# Swaps in a minibinder against a bacterial STAS/SEC14 domain-containing protein

Target, the STAS/SEC14 domain-containing protein: MPIQLIEENGGKLLVVHVSGKLVKADYEHFVPEFERLVSQHGKLRLLFDMTDFHGWEASAAWEDFKFGIEHFADIDRLAMVGDRQWQHCMAIFCKPFTKAMVRYFEQADAAEAQKWLNDA

Starting binder: HFRLRKERKKLRKKLKVAEPKLYKALEEYFDHAAKMEAGNDGEEADKKMMKLLKKDLKKAMKVFNIAMKIKAIEALIAQ

The two are predicted to dock like this:
């Protein structure tokens, strides 16, 4: 599956591993699981791991943008983990569209991302 | 809530105009990104990537601002 979801910290931390090329259907899987966790726990913290990620179809990028608007205030912290410059640019691009604190981490620093997401 | 519903209707009309423009800008950006991944890179490709990203940002901010105004109105109506 291009999106693999792992629940941590009792469901308050959602680890999202993306691989390959994301399409609209991947968001039809991701969004309901995200919404279930928000209904159970309130604001979530996310790790978005892009290290095997090959990009979006435009329709997937559109679904991602709509998701961000709908859930503008439902994410407390977002750690984006990548190893390519364009992925770092996407992290910067998303900051004005979410209420979350957004931080970008290089793949080598993934342990620091986990620590930051588990801080009080 | 008559005035709020009237303003929401006006904003929804503006949103329907803005959304297709953002979608088209996203298509141009990701089409170019795919060409760069396939090896069509270099200084000119980087300049075009930055230009397309700026266009995406501009269109996204417009859609976002309209959408957030609609969400604020919906919250007031629900009270």
């Amino acid at each position: 599956m291009p999106i693999q979801l792992i629940e941590e910290n009792g469901g308050k931390l959602l680890v999202v591993h993306v691989s390959g090329k994301l399409v609209k259907a991947d968001y039809e899987h991701f969004v309901p699981e995200f919404e279930r966790l928000v209904s159970q726990h309130g604001k979530l913290r996310l790790l978005f791991d892009m290290t095997d990620f090959h990009g979006w179809e435009a329709s997937a990028a559109w679904e991602d943008f709509k998701f961000g608007i709908e859930h503008f205030a439902d994410i407390d912290r977002l750690a984006m983990v990548g190893d390519r410059q364009w992925q770092h640019c996407m992290a910067i691009f998303c900051k004005p569209f979410t209420k979350a604190m957004v931080r970008y981490f290089e793949q080598a620093d993934a342990a620091e991302a986990q620590k930051w997401l588990n801080d009080a | 809530h008559f005035r709020l519903r009237k303003e929401r209707k006006k904003l929804r009309k503006k949103l329907k105009v803005a959304e297709p423009k953002l979608y088209k800008a996203l298509e141009e950006y990701f089409d170019h990104a795919a060409k760069m991944e396939a090896g069509n890179d270099g200084e000119e490709a980087d300049k075009k990537m930055m230009k397309l990203l700026k266009k995406d940002l501009k269109k996204a901010m417009k859609v976002f601002n309209i959408a957030m105004k609609i969400k604020a109105i919906e919250a007031l109506i629900a009270q």

All structures and binding effects described here are computed, not measured.

## L57I and F64L

With L57I and F64L, does the binder become less sticky toward the target?

Prediction: Yes, much less sticky. In the starting binder, L57 rests on target F93 and F97, and F64 on target F72 and F97. The mutant cannot be placed reliably. Both second-helix swaps stay hydrophobic, which suggests that shape matters against these rings.

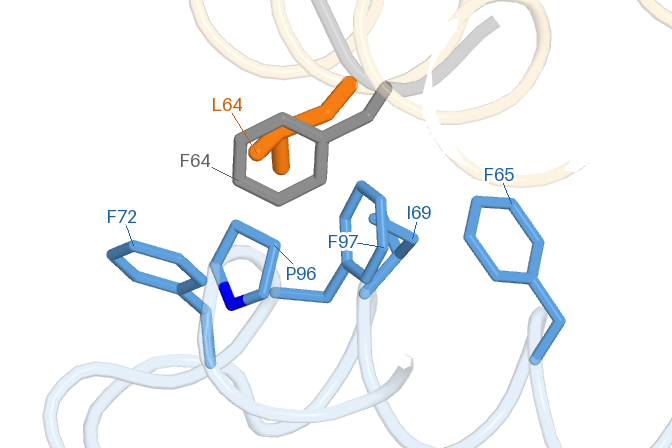
F64L near target F72 and F97, with the old side chain gray, the new one orange and target residues blue. Dashes in these pictures mark polar contacts in a single prediction; the discussion ignores those that don't recur across predictions.

## L26Y, D56Y and V63W

How do L26Y, D56Y and V63W change affinity?

Prediction: They probably lower it sharply. Binder L26, D56 and V63 lie against target W62, F93 and F65, respectively. With all three enlarged, no dependable bound structure emerges, perhaps because the new rings crowd the target's own.

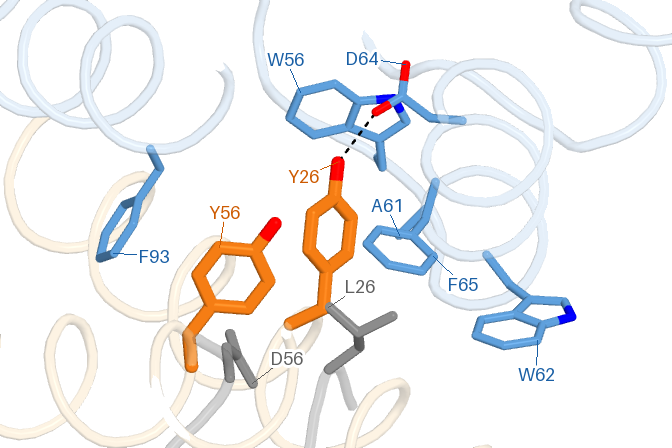
L26Y and D56Y with target W62, F65 and F93.

## Y23W, F30I and M68H

Would one anticipate weaker binding with Y23W, F30I and M68H?

Prediction: Yes, far weaker. Binder Y23 meets target S59 and W62, F30 meets target W56 and A61, and M68 meets target F72. The mutant's placement is too uncertain for contacts to explain the loss.

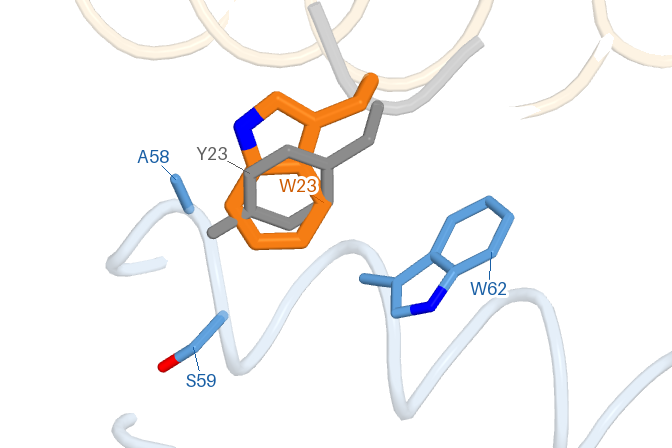
Y23W beside target A58, S59 and W62.

## A33I and M61E

Might the A33I, M61E mutant bind more poorly?

Prediction: No, it should bind far better. On the binder's first helix, A33 has no steady partner, whereas I33 reaches target W86. On the second, E61 touches target F97 as methionine does. Binder L26 and F30 also gain contact with target A61 and M90, respectively, and E37 gains a hydrogen bond to target H54. Covering the tryptophan with a larger hydrophobic group plausibly helps, although neither swap is tested alone. Both are carried forward.

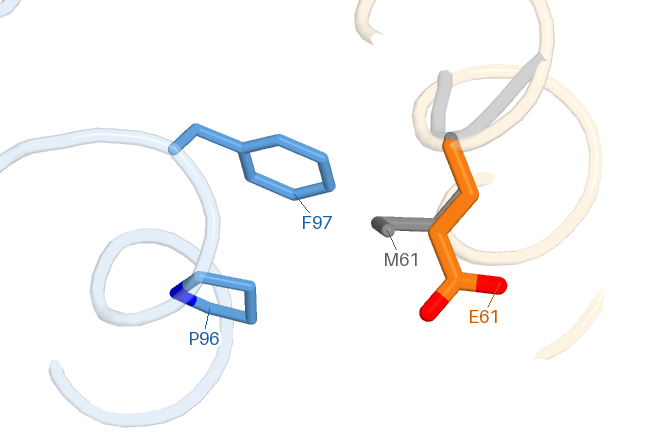
M61E beside target P96 and F97.

## E37S and L53I

Do E37S and L53I hurt binding?

Prediction: Yes, binding suffers. In the best design so far, E37 forms hydrogen bonds to target H54 and W86 and a salt bridge with target R84. Serine, short and uncharged, hardly reaches them. Binder position 53 keeps its contact with target F93, so the missing glutamate is the likelier cause.

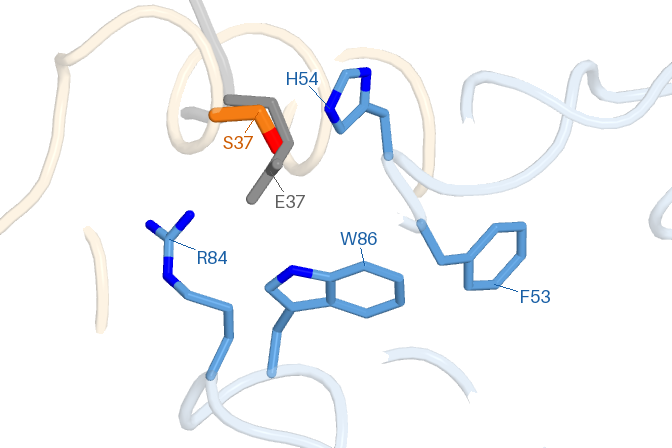
E37S among target H54, R84 and W86.

## Y23N and M68L

With Y23N and M68L, does the binder become less sticky?

Prediction: Yes, by a wide margin. Binder Y23 spans target A58, S59 and W62, but asparagine retains only W62, and binder L26 loses target A61. The new L68 still touches target F72, pointing to the lost ring at position 23 as the main cost.

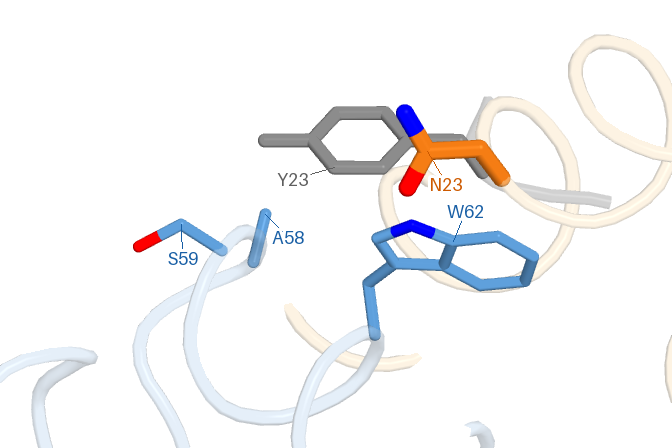
Y23N beside target A58, S59 and W62.

## L22A, F30W and D56L

How do L22A, F30W and D56L change affinity?

Prediction: They probably raise it. Binder W30 keeps phenylalanine's contacts with target W56, A61 and M90 and adds G55 and W86, while binder Y23 gains a hydrogen bond to the backbone of target S59. The broader ring may outweigh several losses: A22 keeps target W62 but releases F65, L56 has no steady hold on target F93, and binder Y29 leaves target M90. All three swaps are carried forward.

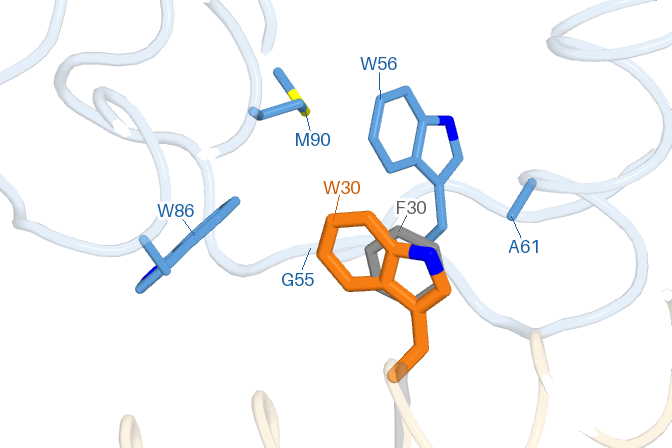
F30W among target G55, W56, A61, W86 and M90.

## E19D, A34L, L53V and F64N

Would one anticipate weaker binding with E19D, A34L, L53V and F64N?

Prediction: Yes, much weaker. Beforehand, binder E19 touches target W62, A34 grazes target K21, L53 meets target F93, and F64 nestles against target I69, F72 and F97. The mutant has no trustworthy bound arrangement. Placing polar asparagine in that last, oily patch is one plausible cause.

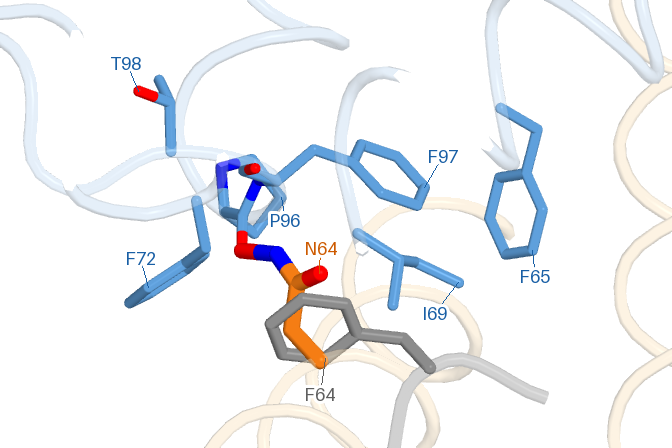
F64N among target I69, F72 and F97.

## A22K, Y23M, E37N and A60V

Might the A22K, Y23M, E37N, A60V mutant bind more poorly?

Prediction: Yes, far poorer binding is expected. Binder A22 sits against target W62, and A60 against target F65 and F97. Both grow, while the binder gives up Y23's hydrogen bond to target S59 and E37's charge pairing with target R84. These losses could matter, but the new contacts cannot be modelled reliably.

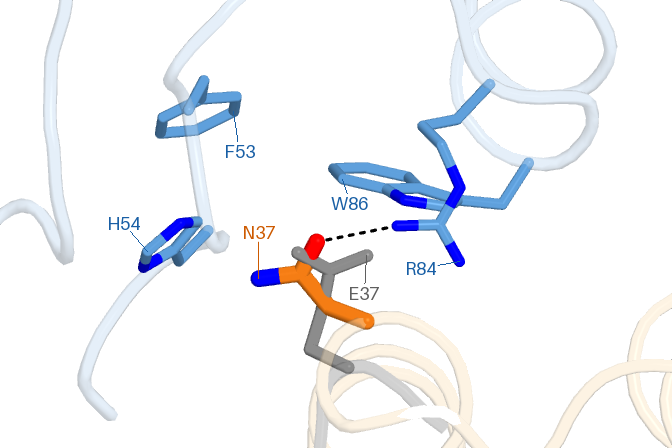
E37N among target H54, R84 and W86.

## W30E, L57F and E61M

Do W30E, L57F and E61M hurt binding?

Prediction: Yes, severely. Glutamate at binder position 30 keeps target W56 and A61 but loses G55, W86 and M90. Binder F57 adds target P96 to F93 and F97, and M61 stays on target F97. The damage probably comes from replacing a broad ring with a charge in largely nonpolar surroundings.

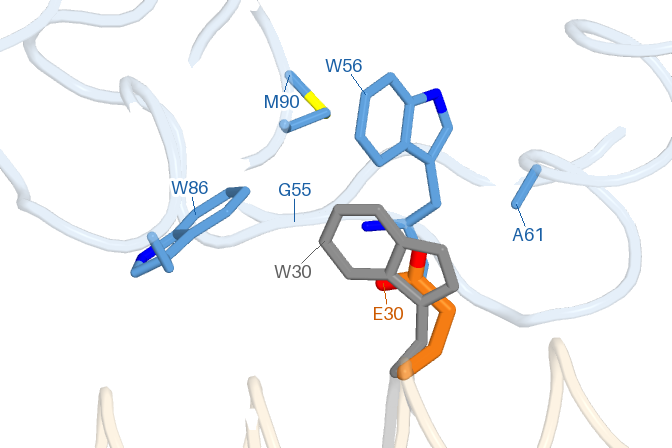
W30E among target W56, A61, W86 and M90.

## L26A, D46E, A60K and E61I

With L26A, D46E, A60K and E61I, does the binder become less sticky?

Prediction: No, about equally sticky. Shortening binder L26 gives up target A61 and W62, leaving a faint touch on A58. Position 46 still grazes target Q85, position 60 keeps target F65 and F97, and position 61 keeps target F97. Binder F64 gains target F65, so gains and losses may cancel. These swaps are not kept.

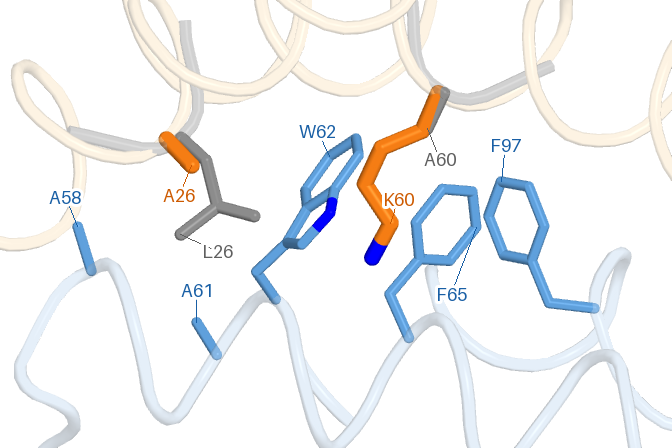
A60K and L26A with target A61, W62, F65 and F97.

## L26Q and D46E

How do L26Q and D46E change affinity?

Prediction: They probably lower it greatly, and the mutant's placement is uncertain. Binder D46 only brushes target Q85, and D46E also appears in the preceding, neutral mutant. Suspicion therefore falls on L26Q, whose polar amide may suit target A61 and W62 less well than leucine does.

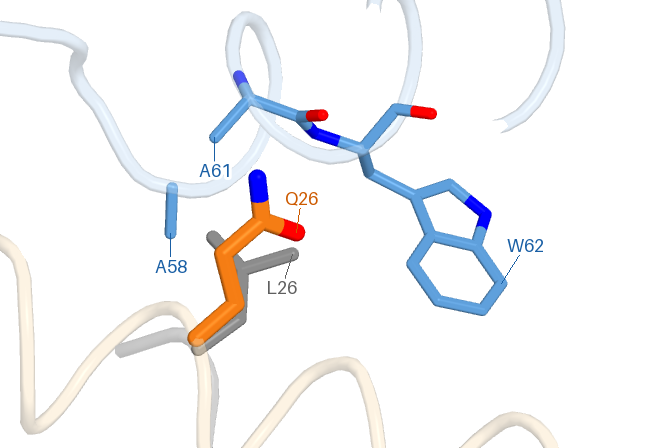
L26Q near target A58, A61 and W62, with the mutant laid onto the earlier design's pose.

## L26M, L57H, A60K and E61M

Would one anticipate weaker binding with L26M, L57H, A60K and E61M?

Prediction: No, one would anticipate better binding. The binder's flexible M26 keeps target A61 and W62 and extends to F65. Binder H57 retains target F93 and F97, M61 retains target F97, and both add target P96. Like alanine, K60 lies against target F65 and F97, presumably using its hydrocarbon stem.

Elsewhere, binder L53 gains target C89, and K71 forms a hydrogen bond to the backbone of target I69. The benefit may be shared among these additions. All four swaps are carried forward.

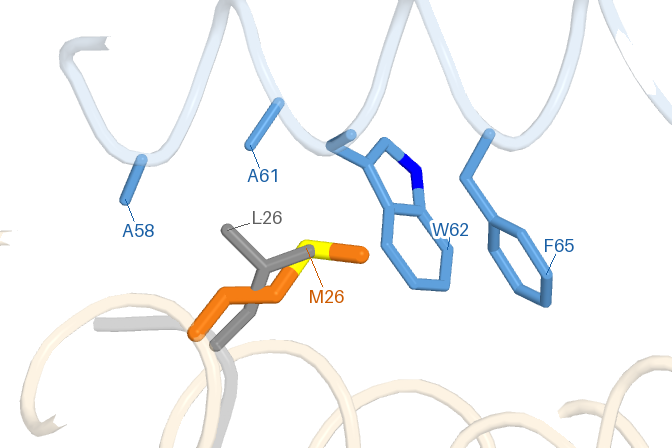
L26M beside target A61, W62 and F65.

## A34Y, E37L, V63N and M68S

Might the A34Y, E37L, V63N, M68S mutant bind more poorly?

Prediction: Yes, much more poorly. Binder L37 touches target Q85 and W86 but cannot make glutamate's hydrogen bonds or salt bridge. Binder S68 lets go of target F72, while N63 stays on target F65. Where A34 only skims target K21, tyrosine reaches target G55 and bonds to the W56 backbone. The binder shifts, gaining a salt bridge from K71 to target E70 but losing Y23's hold on target S59. The new contacts apparently cannot replace the old.

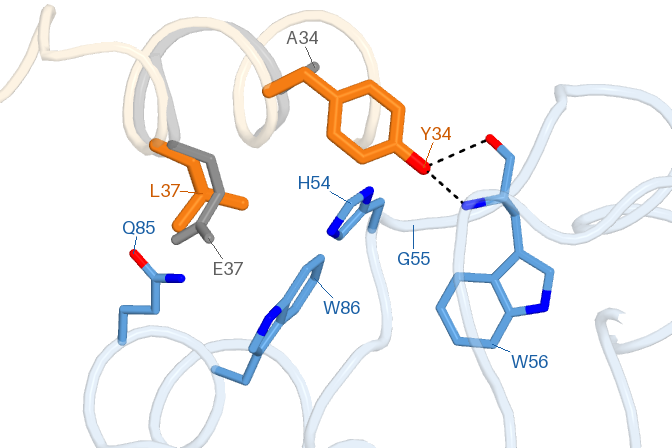
E37L and A34Y near target G55, W56, Q85 and W86, with the old binder laid onto the new pose.

## M26D, L53F, H57Y and M61I

Do M26D, L53F, H57Y and M61I hurt binding?

Prediction: Yes, binding suffers. Short, charged aspartate at binder position 26 loses methionine's close fit to target A61, W62 and F65. Binder F53 loses target C89 and I61 loses target P96, although Y57 keeps histidine's partners. Thinner packing along both helices is a likely explanation.

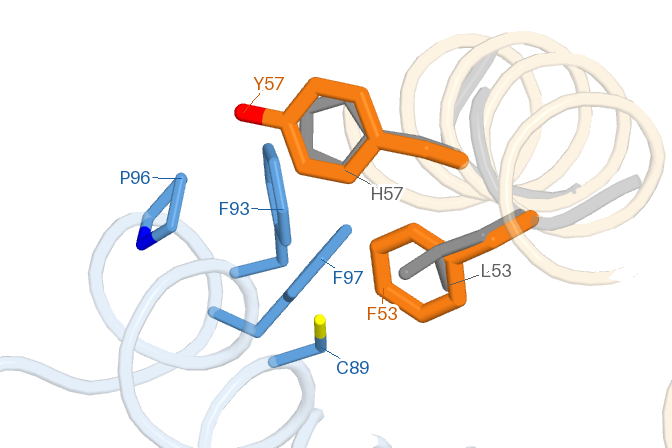
H57Y and L53F with target C89, F93, P96 and F97.

## M49Y, H57Y and K60V

With M49Y, H57Y and K60V, does the binder become less sticky?

Prediction: Yes, less sticky. Binder Y49 adds target C89 to W86, and V60 adds target F93 to F65 and F97. However, Y57 loses target P96, binder W30 loses target A61, and E37 fits less closely against target H54 and W86. Changes on the second helix may be unsettling the first.

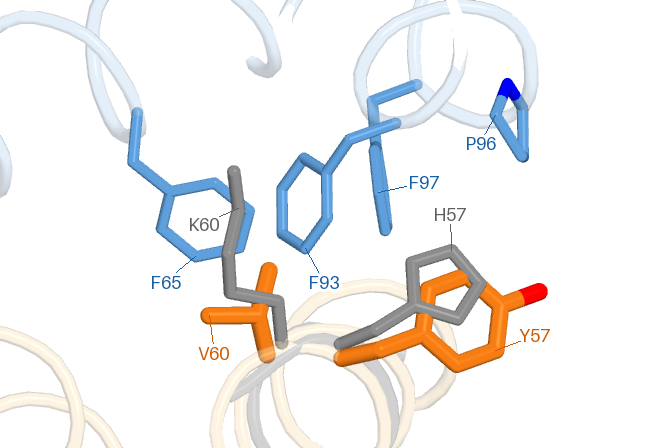
H57Y and K60V with target F65, F93, P96 and F97.

## Y23F and A34T

How do Y23F and A34T change affinity?

Prediction: They probably leave it about unchanged. Binder F23 still covers target A58, S59 and W62 but lacks the hydroxyl that bonds to the S59 backbone. Binder T34 turns a glancing contact with target K21 into a hydrogen bond. Either the ring matters more than its hydroxyl, or one bond offsets the other. Neither swap is kept.

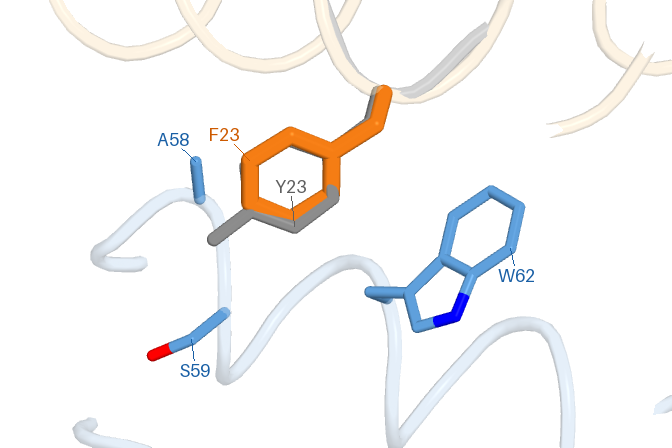
Y23F beside target A58, S59 and W62.

## L53I and M61I

Would one anticipate weaker binding with L53I and M61I?

Prediction: No, comparable binding is anticipated. Binder I53 keeps target F93 but loses C89, I61 keeps target P96 and F97, and binder K54 gains target F93. These sites seem to tolerate similarly sized hydrophobic groups. The best design so far stands.

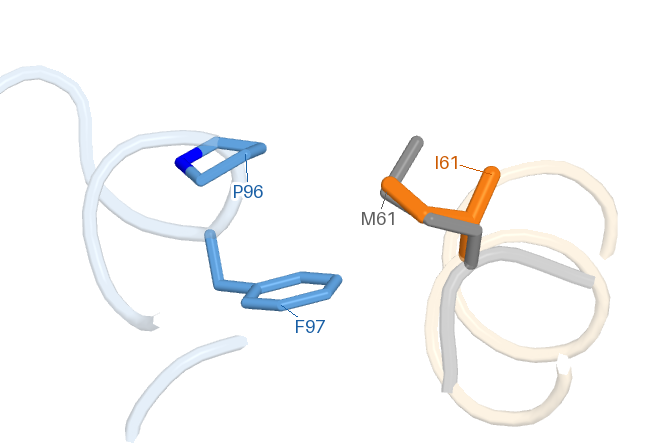
M61I beside target P96 and F97.

## M26Y and M50R

Might the M26Y, M50R mutant bind more poorly?

Prediction: Yes, far more poorly. Binder Y26 meets target A61, W62 and F65, just as methionine does, while R50 leaves target F93 and scarcely reaches Q85 and C89. Binder K71 also loses its bond to target I69. A rigid ring at 26, lost hydrophobic cover at 50, or both could be responsible.

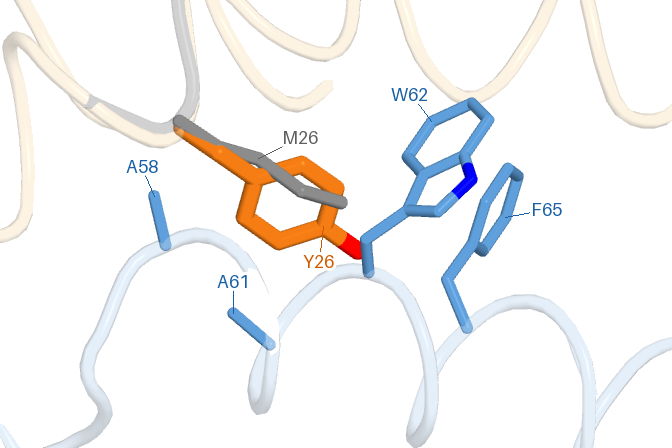
M26Y beside target A61, W62 and F65.

## The final design and what the target wants

The best design overall carries L22A, L26M, F30W, A33I, D56L, L57H and A60K, with position 61 back at methionine. It is predicted to bind far better than the start.

Final binder: HFRLRKERKKLRKKLKVAEPKAYKAMEEYWDHIAKMEAGNDGEEADKKMMKLLKKLHKKKMKVFNIAMKIKAIEALIAQ

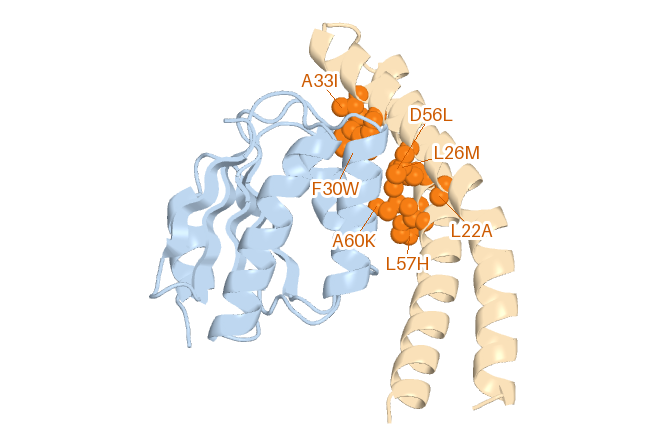
The final complex, with the target pale blue, the binder pale orange and side chains that differ from the start as orange spheres.

The predictions favor two helices that cover the target's aromatic residues with closely fitting, mostly hydrophobic side chains. Every mutant combines swaps, so preferences at single positions are inferences.

On the binder's first helix, they favor tyrosine or phenylalanine at 23 and methionine at 26 around target W62, tryptophan at 30 between target W56 and W86, and isoleucine at 33 against target W86. Glutamate at 37 supplies the polar anchor to target H54, R84 and W86, and every mutant replacing it fares worse.

On the second helix, they favor methionine at 50, leucine or isoleucine at 53 and histidine at 57 along target F93, with phenylalanine at 64 and methionine at 68 against target F72. Lysine at 60 and valine at 63 suit target F65, while position 61 accepts several side chains.

The predictions argue against glutamine, aspartate or tyrosine at 26, and against removing the rings at 23, 30 or 64. Extra bulk is no guarantee either: every mutant with phenylalanine or tyrosine at 57 is predicted to bind less well.